Recognition of an HPt domain-containing protein by an antibody Fv

The target was an HPt domain-containing protein from Spirochaetota, possibly a single domain of it, and the binder was an antibody Fv. All structures and binding changes described here were predicted by a computational model rather than observed.

Target sequence: MEELNIFDYDKLLENYYNEEKIINEVLMIFTNTVRSQLEELKVIMASEPIDIGKIRFIAHSIKGSAHNLTCMKLGDIAFDVQKACDEENTELIKQLLTVILPVFKETYEKIQRYLSI

Starting design: VH: QVQLVQSGGEVKKPGASVKVSCKASGYNMKFSIISWVRQAPGQGLEWMGWIDALVDFGKYAQKVQGRVSMTIDTHTSTANMELRSLRSDDTAVYYCAKISEDKGGDNNIMHIDVWGQGTTVTVSS VL: DVVMTQSPLSLPVTLGQPASISCRSSQSLVRLNGVNSLSWFQQRPGQSPRRLIYKATTRSSGVPDRFSGSGSGTDFTLKISRVEAEDVGVYYCMQDYYYPWTFGGGTKVEIK

The prefixes H: and L: mark heavy- and light-chain residues, numbered sequentially along each chain. Target residues have no prefix.

The starting design lay across a largely helical surface. Its heavy chain surrounded Arg35, which formed a salt bridge with H:Asp52 and a backbone hydrogen bond with H:Phe31, and rested against H:Ile33 and H:Leu54. H:Trp50, H:Val55 and H:Phe57 gathered around Tyr108, while H:Asn108 reached Asn32 and Thr33. The light chain held Glu25 and the terminal Ser116 and Ile117. Each mutant was made from the best design so far, called the parent sequence, and only predicted improvements were carried forward.

Mutant 1. H:Phe31Pro replaced a ring lying against Glu39 and Lys42, and H:Lys59Ser replaced a hydrogen-bond partner of Gln112. Relative to the parent sequence, the pair weakened the predicted interaction. Proline kept the backbone bond to Arg35 but lost Lys42, serine no longer bonded to Gln112, and light-chain packing on Ile117 thinned. Either mutation could have been responsible.

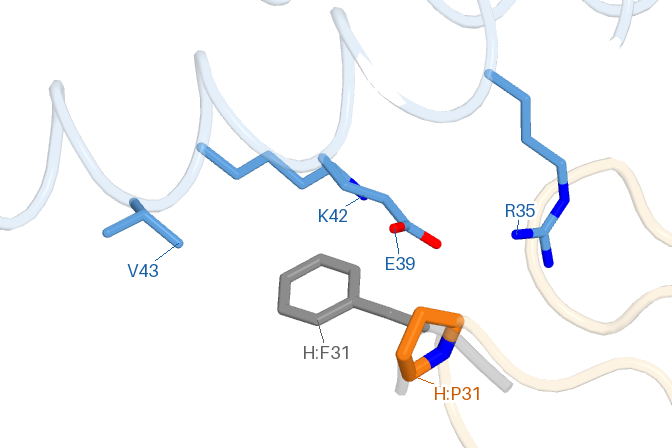
H:Phe31Pro beside Arg35, Glu39 and Lys42, with the old side chain gray, the new one orange and target residues blue. These views use one predicted model apiece and draw its polar contacts as dashes; the text goes by what most predictions agree on, which may be fewer bonds.

Mutant 2. L:Tyr97Arg changed a residue that hydrogen-bonded to Glu25 and leaned on both it and Ile117. By the model's reckoning, this was a weaker binder than the parent sequence. Arginine formed a salt bridge with Glu25, but it and L:Tyr98 lost Ile117, and the backbone bond between L:Tyr99 and Ser116 disappeared. The charge pair apparently could not repay a looser hold on the target's tail.

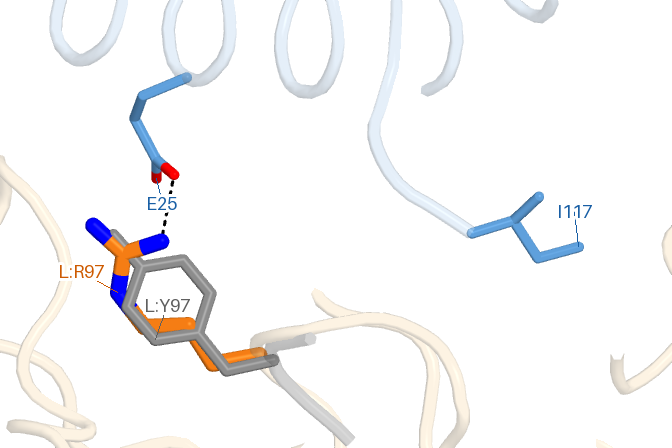
L:Tyr97Arg with Glu25 and Ile117.

Mutant 3. H:Leu54Phe enlarged a side chain touching Arg35, Lys42 and Leu101, while H:Asn108His altered a hydrogen-bond partner of Asn32 and Thr33. Computed target engagement improved, and both mutations entered the parent sequence. Phenylalanine additionally reached Leu38 and Glu39; histidine kept the backbone bond to Asn32 and traded the Thr33 bond for packing. Fuller surface contact probably helped, although neither mutation was tested alone.

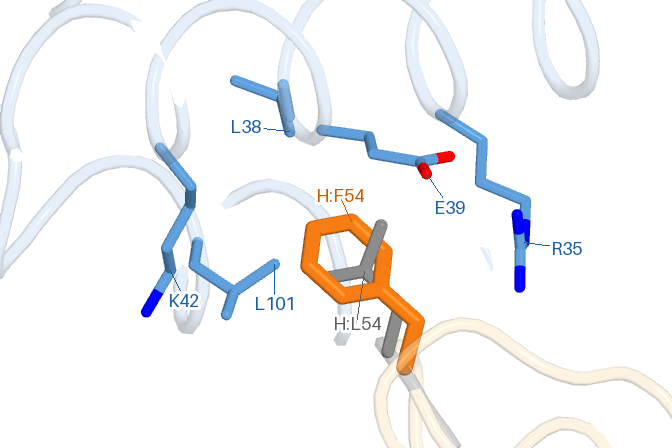
H:Leu54Phe among Arg35, Leu38, Glu39, Lys42 and Leu101.

Mutant 4. L:Tyr97Asn shortened the side chain spanning Glu25 and Ile117. The modelled interaction became weaker than that of the parent sequence. Asparagine only grazed Met28 and Ile117 and made no bond to Glu25, although L:Leu32 gained a backbone bond there. Polarity without tyrosine's reach seemed insufficient.

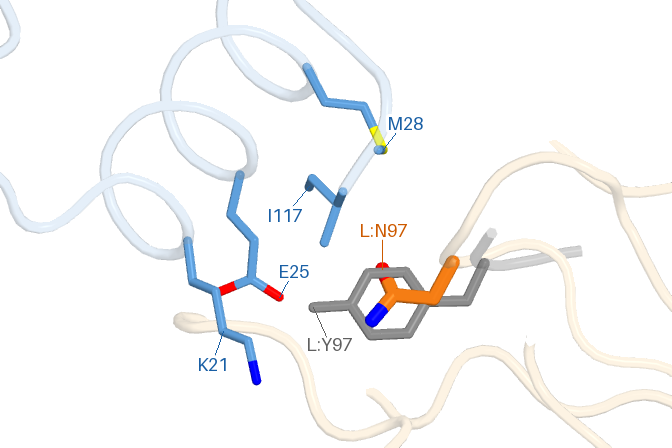
L:Tyr97Asn with Glu25, Met28 and Ile117.

Mutant 5. H:Ser32Gly, at the fringe of Arg35, accompanied H:Phe57Trp, against Tyr108, Glu109 and Gln112, and L:Arg31Lys, where arginine touched Met28 and paired with Glu25. The model judged this a far weaker binder than the parent sequence. Glycine and tryptophan kept the same neighbours, while lysine lost the salt bridge. The contacts hardly explained so large a fall; added loop flexibility or ring bulk may have contributed.

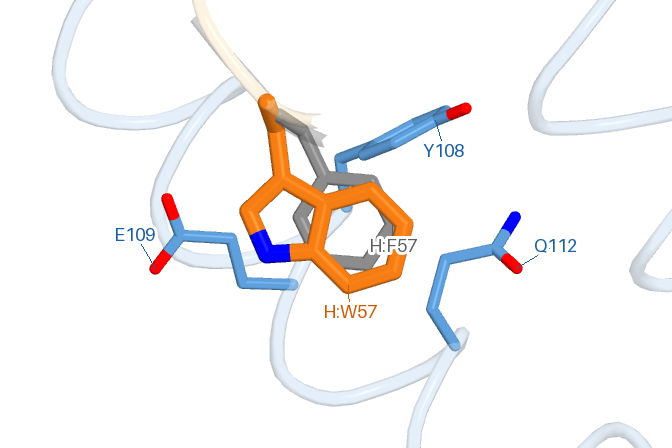
H:Phe57Trp against Tyr108, Glu109 and Gln112.

Mutant 6. H:Ile33Leu reshaped a neighbour of Arg35, and H:Phe54Val removed the ring that extended from Arg35 to Leu101. Predicted engagement was reduced relative to the parent sequence. Both new residues packed only against Arg35, which also gained a salt bridge with H:Glu101. Uncovering Leu38, Glu39, Lys42 and Leu101 was a plausible cost, though the mutations were not separated.

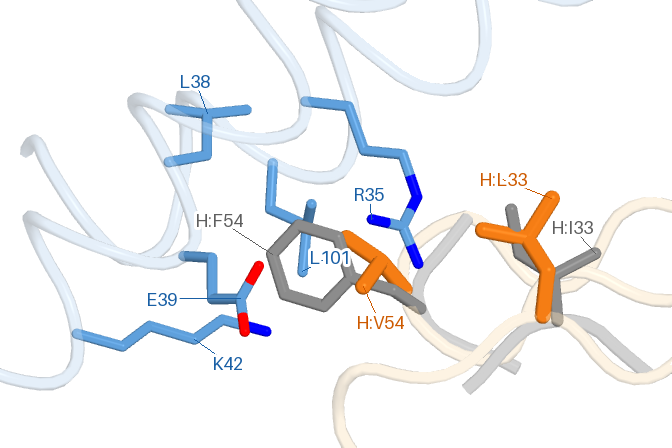
H:Phe54Val and H:Ile33Leu with Arg35, Leu38, Glu39, Lys42 and Leu101.

Mutant 7. H:Glu101Ile replaced an acidic residue that only brushed Asn32 and Ser36. It strengthened the predicted interaction and joined the parent sequence. Isoleucine made similarly faint contact with Asn32, Arg35 and Ser36, so the contacts offered little explanation. Possibly it avoided the cost of stripping water from a carboxylate with no steady partner.

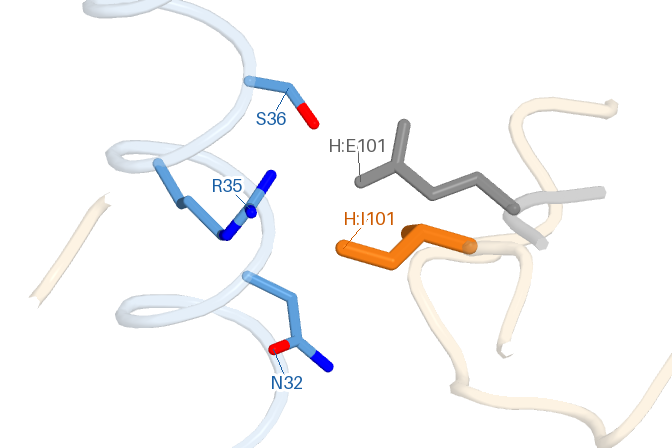
H:Glu101Ile near Asn32, Arg35 and Ser36.

Mutant 8. L:Leu32Thr put a hydroxyl where leucine rested on Ile22 and Glu25. In the model, the mutant bound about as well as the parent sequence, which was retained. Threonine made backbone and side-chain hydrogen bonds to Glu25, but the Ile22 contact and the salt bridge of L:Arg31 were lost. Gains and losses appeared to cancel.

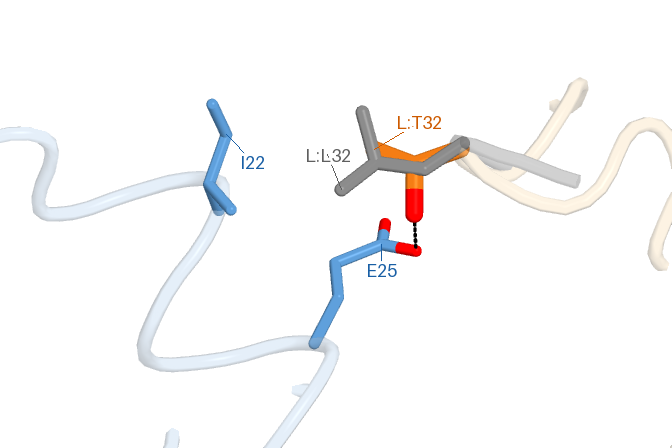
L:Leu32Thr beside Ile22 and Glu25.

Mutant 9. L:Arg31Leu replaced the salt-bridge partner of Glu25, while H:Gly58Thr and L:Asp96Asn changed residues without persistent target contact. Computed engagement improved, and all three passed into the parent sequence. Leucine still lay against Glu25, L:Leu32 gained a backbone bond to it, and L:Tyr97 settled on Met28. The salt bridge thus seemed dispensable here. The other two mutations still made no lasting contact but might have influenced loop shape.

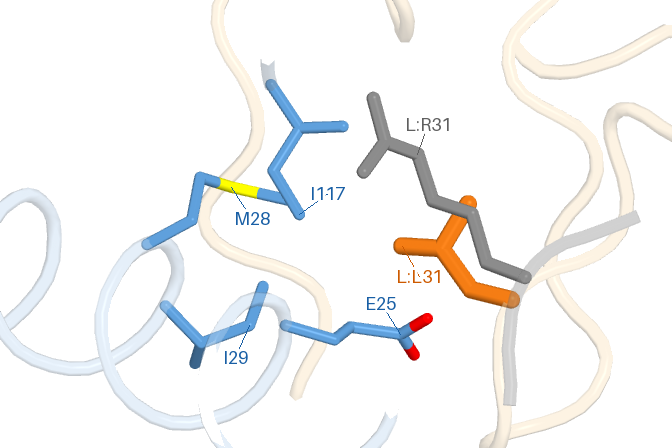
L:Arg31Leu with Glu25, Met28, Ile29 and Ile117.

Mutant 10. H:Phe31Asn exchanged the ring on Glu39 and Lys42 for a small amide. The predicted interaction was neither clearly stronger nor weaker, and the parent sequence stood. Asparagine lost Lys42 but preserved the Glu39 contact and the backbone bond to Arg35, suggesting that the ring itself added little.

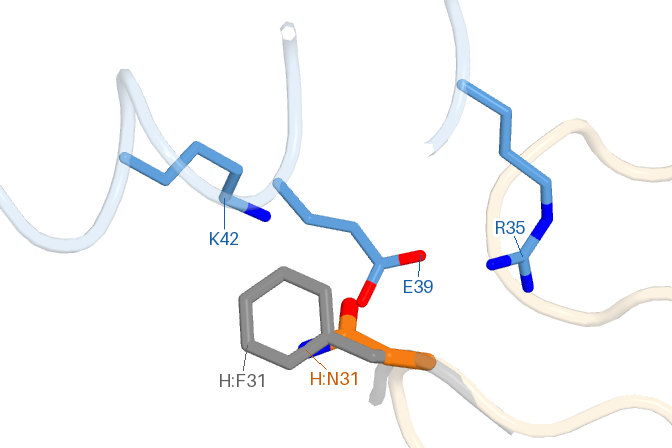
H:Phe31Asn beside Arg35, Glu39 and Lys42.

Mutant 11. L:Leu32Val trimmed a residue on Ile22 and Glu25, and L:Tyr99Phe took the hydroxyl from a ring on Ser116 and Ile117. The model rated this a weaker binder than the parent sequence. Valine lost Ile22, whereas phenylalanine kept tyrosine's contacts. Since threonine had lost Ile22 without a net penalty, valine may have lacked its compensating side-chain bond, or the tyrosine hydroxyl may have mattered indirectly.

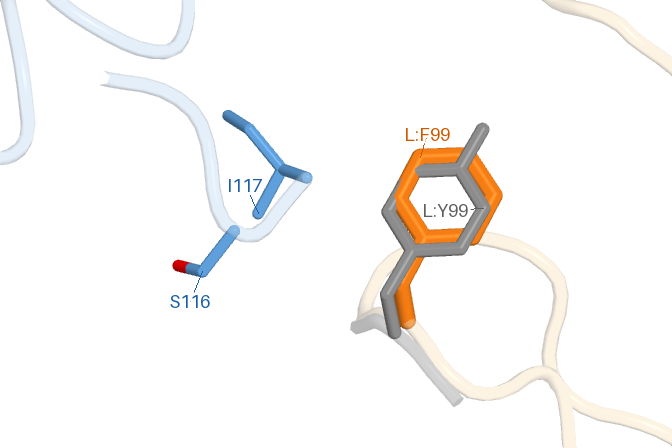
L:Tyr99Phe against Ser116 and Ile117.

Mutant 12. H:Ile33Arg introduced a charge at a position touching Arg35, and H:Phe54Trp enlarged the ring on the patch around Leu38 and Leu101. Modelled engagement fell below that of the parent sequence. The new arginine hydrogen-bonded to Asn32 but lay close to the likewise positive Arg35. Tryptophan gained a backbone bond to Lys105 and lost Lys42, while H:Lys59 released Gln112. Repulsion, an oversized ring or both could have outweighed the new bonds.

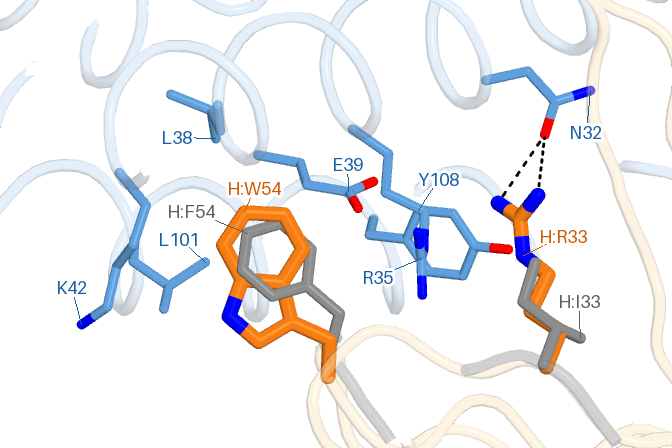
H:Phe54Trp and H:Ile33Arg with Asn32, Arg35, Leu38, Glu39, Lys42 and Leu101.

Mutant 13. H:Ile33Tyr, next to Arg35, was combined with H:Phe54Leu, on the Leu38 and Leu101 patch, and L:Tyr98Ala, on Ile117. Together they made the predicted interaction far weaker than in the parent sequence. Tyrosine and leucine packed only against Arg35, alanine left Ile117 and merely skimmed Ser116, and Met28 passed from L:Tyr97 to L:Leu31. Losing nonpolar contact from both chains probably contributed.

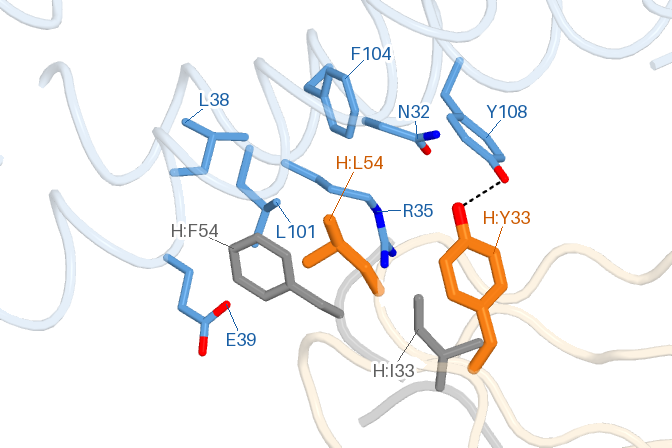
H:Phe54Leu and H:Ile33Tyr with Asn32, Arg35, Leu38, Glu39 and Leu101.

Mutant 14. H:His108Asn, against Asn32 and Thr33, came with L:Leu32Thr, on Ile22 and Glu25, and L:Tyr97Phe, where tyrosine bonded to Glu25 and touched Met28 and Ile117. By the model's estimate, binding was weaker than in the parent sequence. Asparagine regained the Thr33 bond, and threonine traded Ile22 for a side-chain bond to Glu25. Phenylalanine lost the Glu25 bond and Ile117, while L:Tyr99 lost Ile117 and its backbone bond to Ser116. This resembled the other replacements of L:Tyr97, though the cause was not isolated.

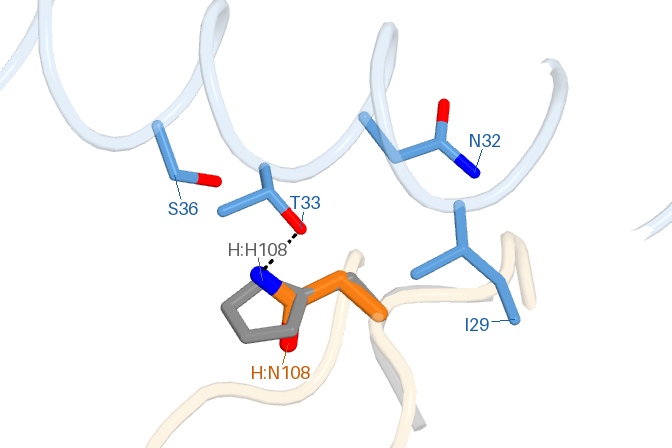
H:His108Asn near Ile29, Asn32, Thr33 and Ser36.

Mutant 15. L:Leu31Lys and L:Leu32Pro replaced adjacent leucines on Glu25, the second of which also touched Ile22 and made a backbone bond to Glu25. Predicted engagement was greatly reduced relative to the parent sequence. Lysine formed a salt bridge with Glu25, but proline, which has no amide hydrogen, lost the backbone bond as well as Ile22, and L:Tyr97 left Met28. Proline may have distorted the loop, although lysine at this position had also featured in the steep fall of mutant 5.

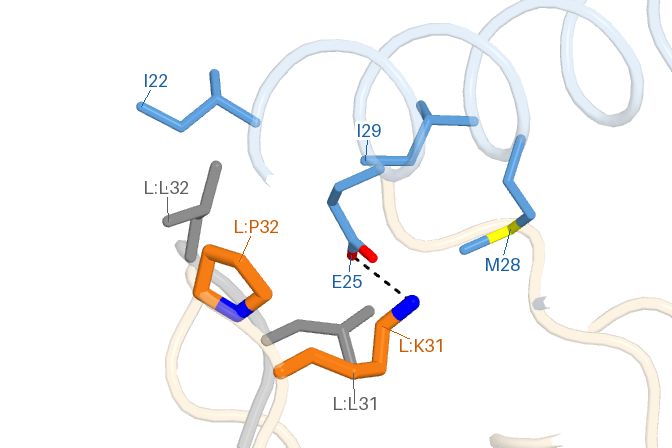
L:Leu31Lys and L:Leu32Pro with Ile22, Glu25, Met28 and Ile29.

The best design was mutant 9, carrying H:Leu54Phe, H:Gly58Thr, H:Glu101Ile, H:Asn108His, L:Arg31Leu and L:Asp96Asn. It was predicted to bind far better than the starting design, with a confidently modelled interface.

Final design: VH: QVQLVQSGGEVKKPGASVKVSCKASGYNMKFSIISWVRQAPGQGLEWMGWIDAFVDFTKYAQKVQGRVSMTIDTHTSTANMELRSLRSDDTAVYYCAKISIDKGGDNHIMHIDVWGQGTTVTVSS VL: DVVMTQSPLSLPVTLGQPASISCRSSQSLVLLNGVNSLSWFQQRPGQSPRRLIYKATTRSSGVPDRFSGSGSGTDFTLKISRVEAEDVGVYYCMQNYYYPWTFGGGTKVEIK

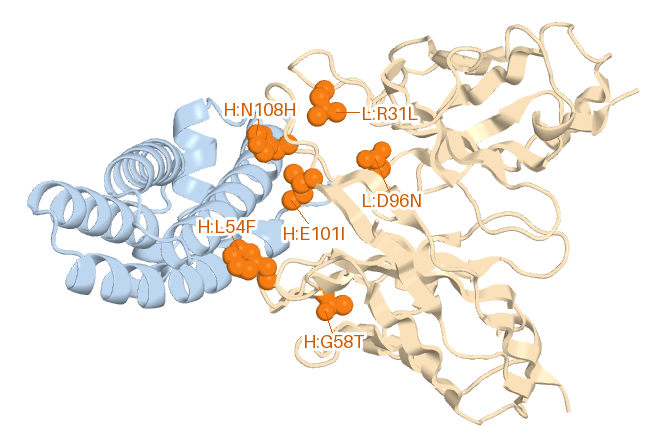
The final complex, with the target pale blue, the binder pale orange and side chains that differ from the start as orange spheres.

The predictions favored a binder that enclosed Arg35 with acidic H:Asp52, nonpolar H:Ile33 and a backbone bond from H:Phe31, whose ring was replaceable. Phenylalanine at H:54 appeared to fit the Leu38 and Leu101 patch best, although it was always varied alongside other positions. Near Asn32, isoleucine was preferred to glutamate at H:101, the only gain traced to a single mutation. H:His108, nonpolar H:Val55, aromatic H:Phe57 and hydrogen-bonding H:Lys59 completed the heavy-chain surface.

On the light chain, the predictions favored leucines at L:31 and L:32, with threonine tolerated at the latter, and tyrosines from L:97 to L:99 to link Glu25 with the target's tail. They argued against replacing L:Tyr97 and, less certainly, against positive charge beside Arg35, lysine at L:31 or proline at L:32. New salt bridges brought no predicted gain when packing or backbone hydrogen bonds were lost along the way.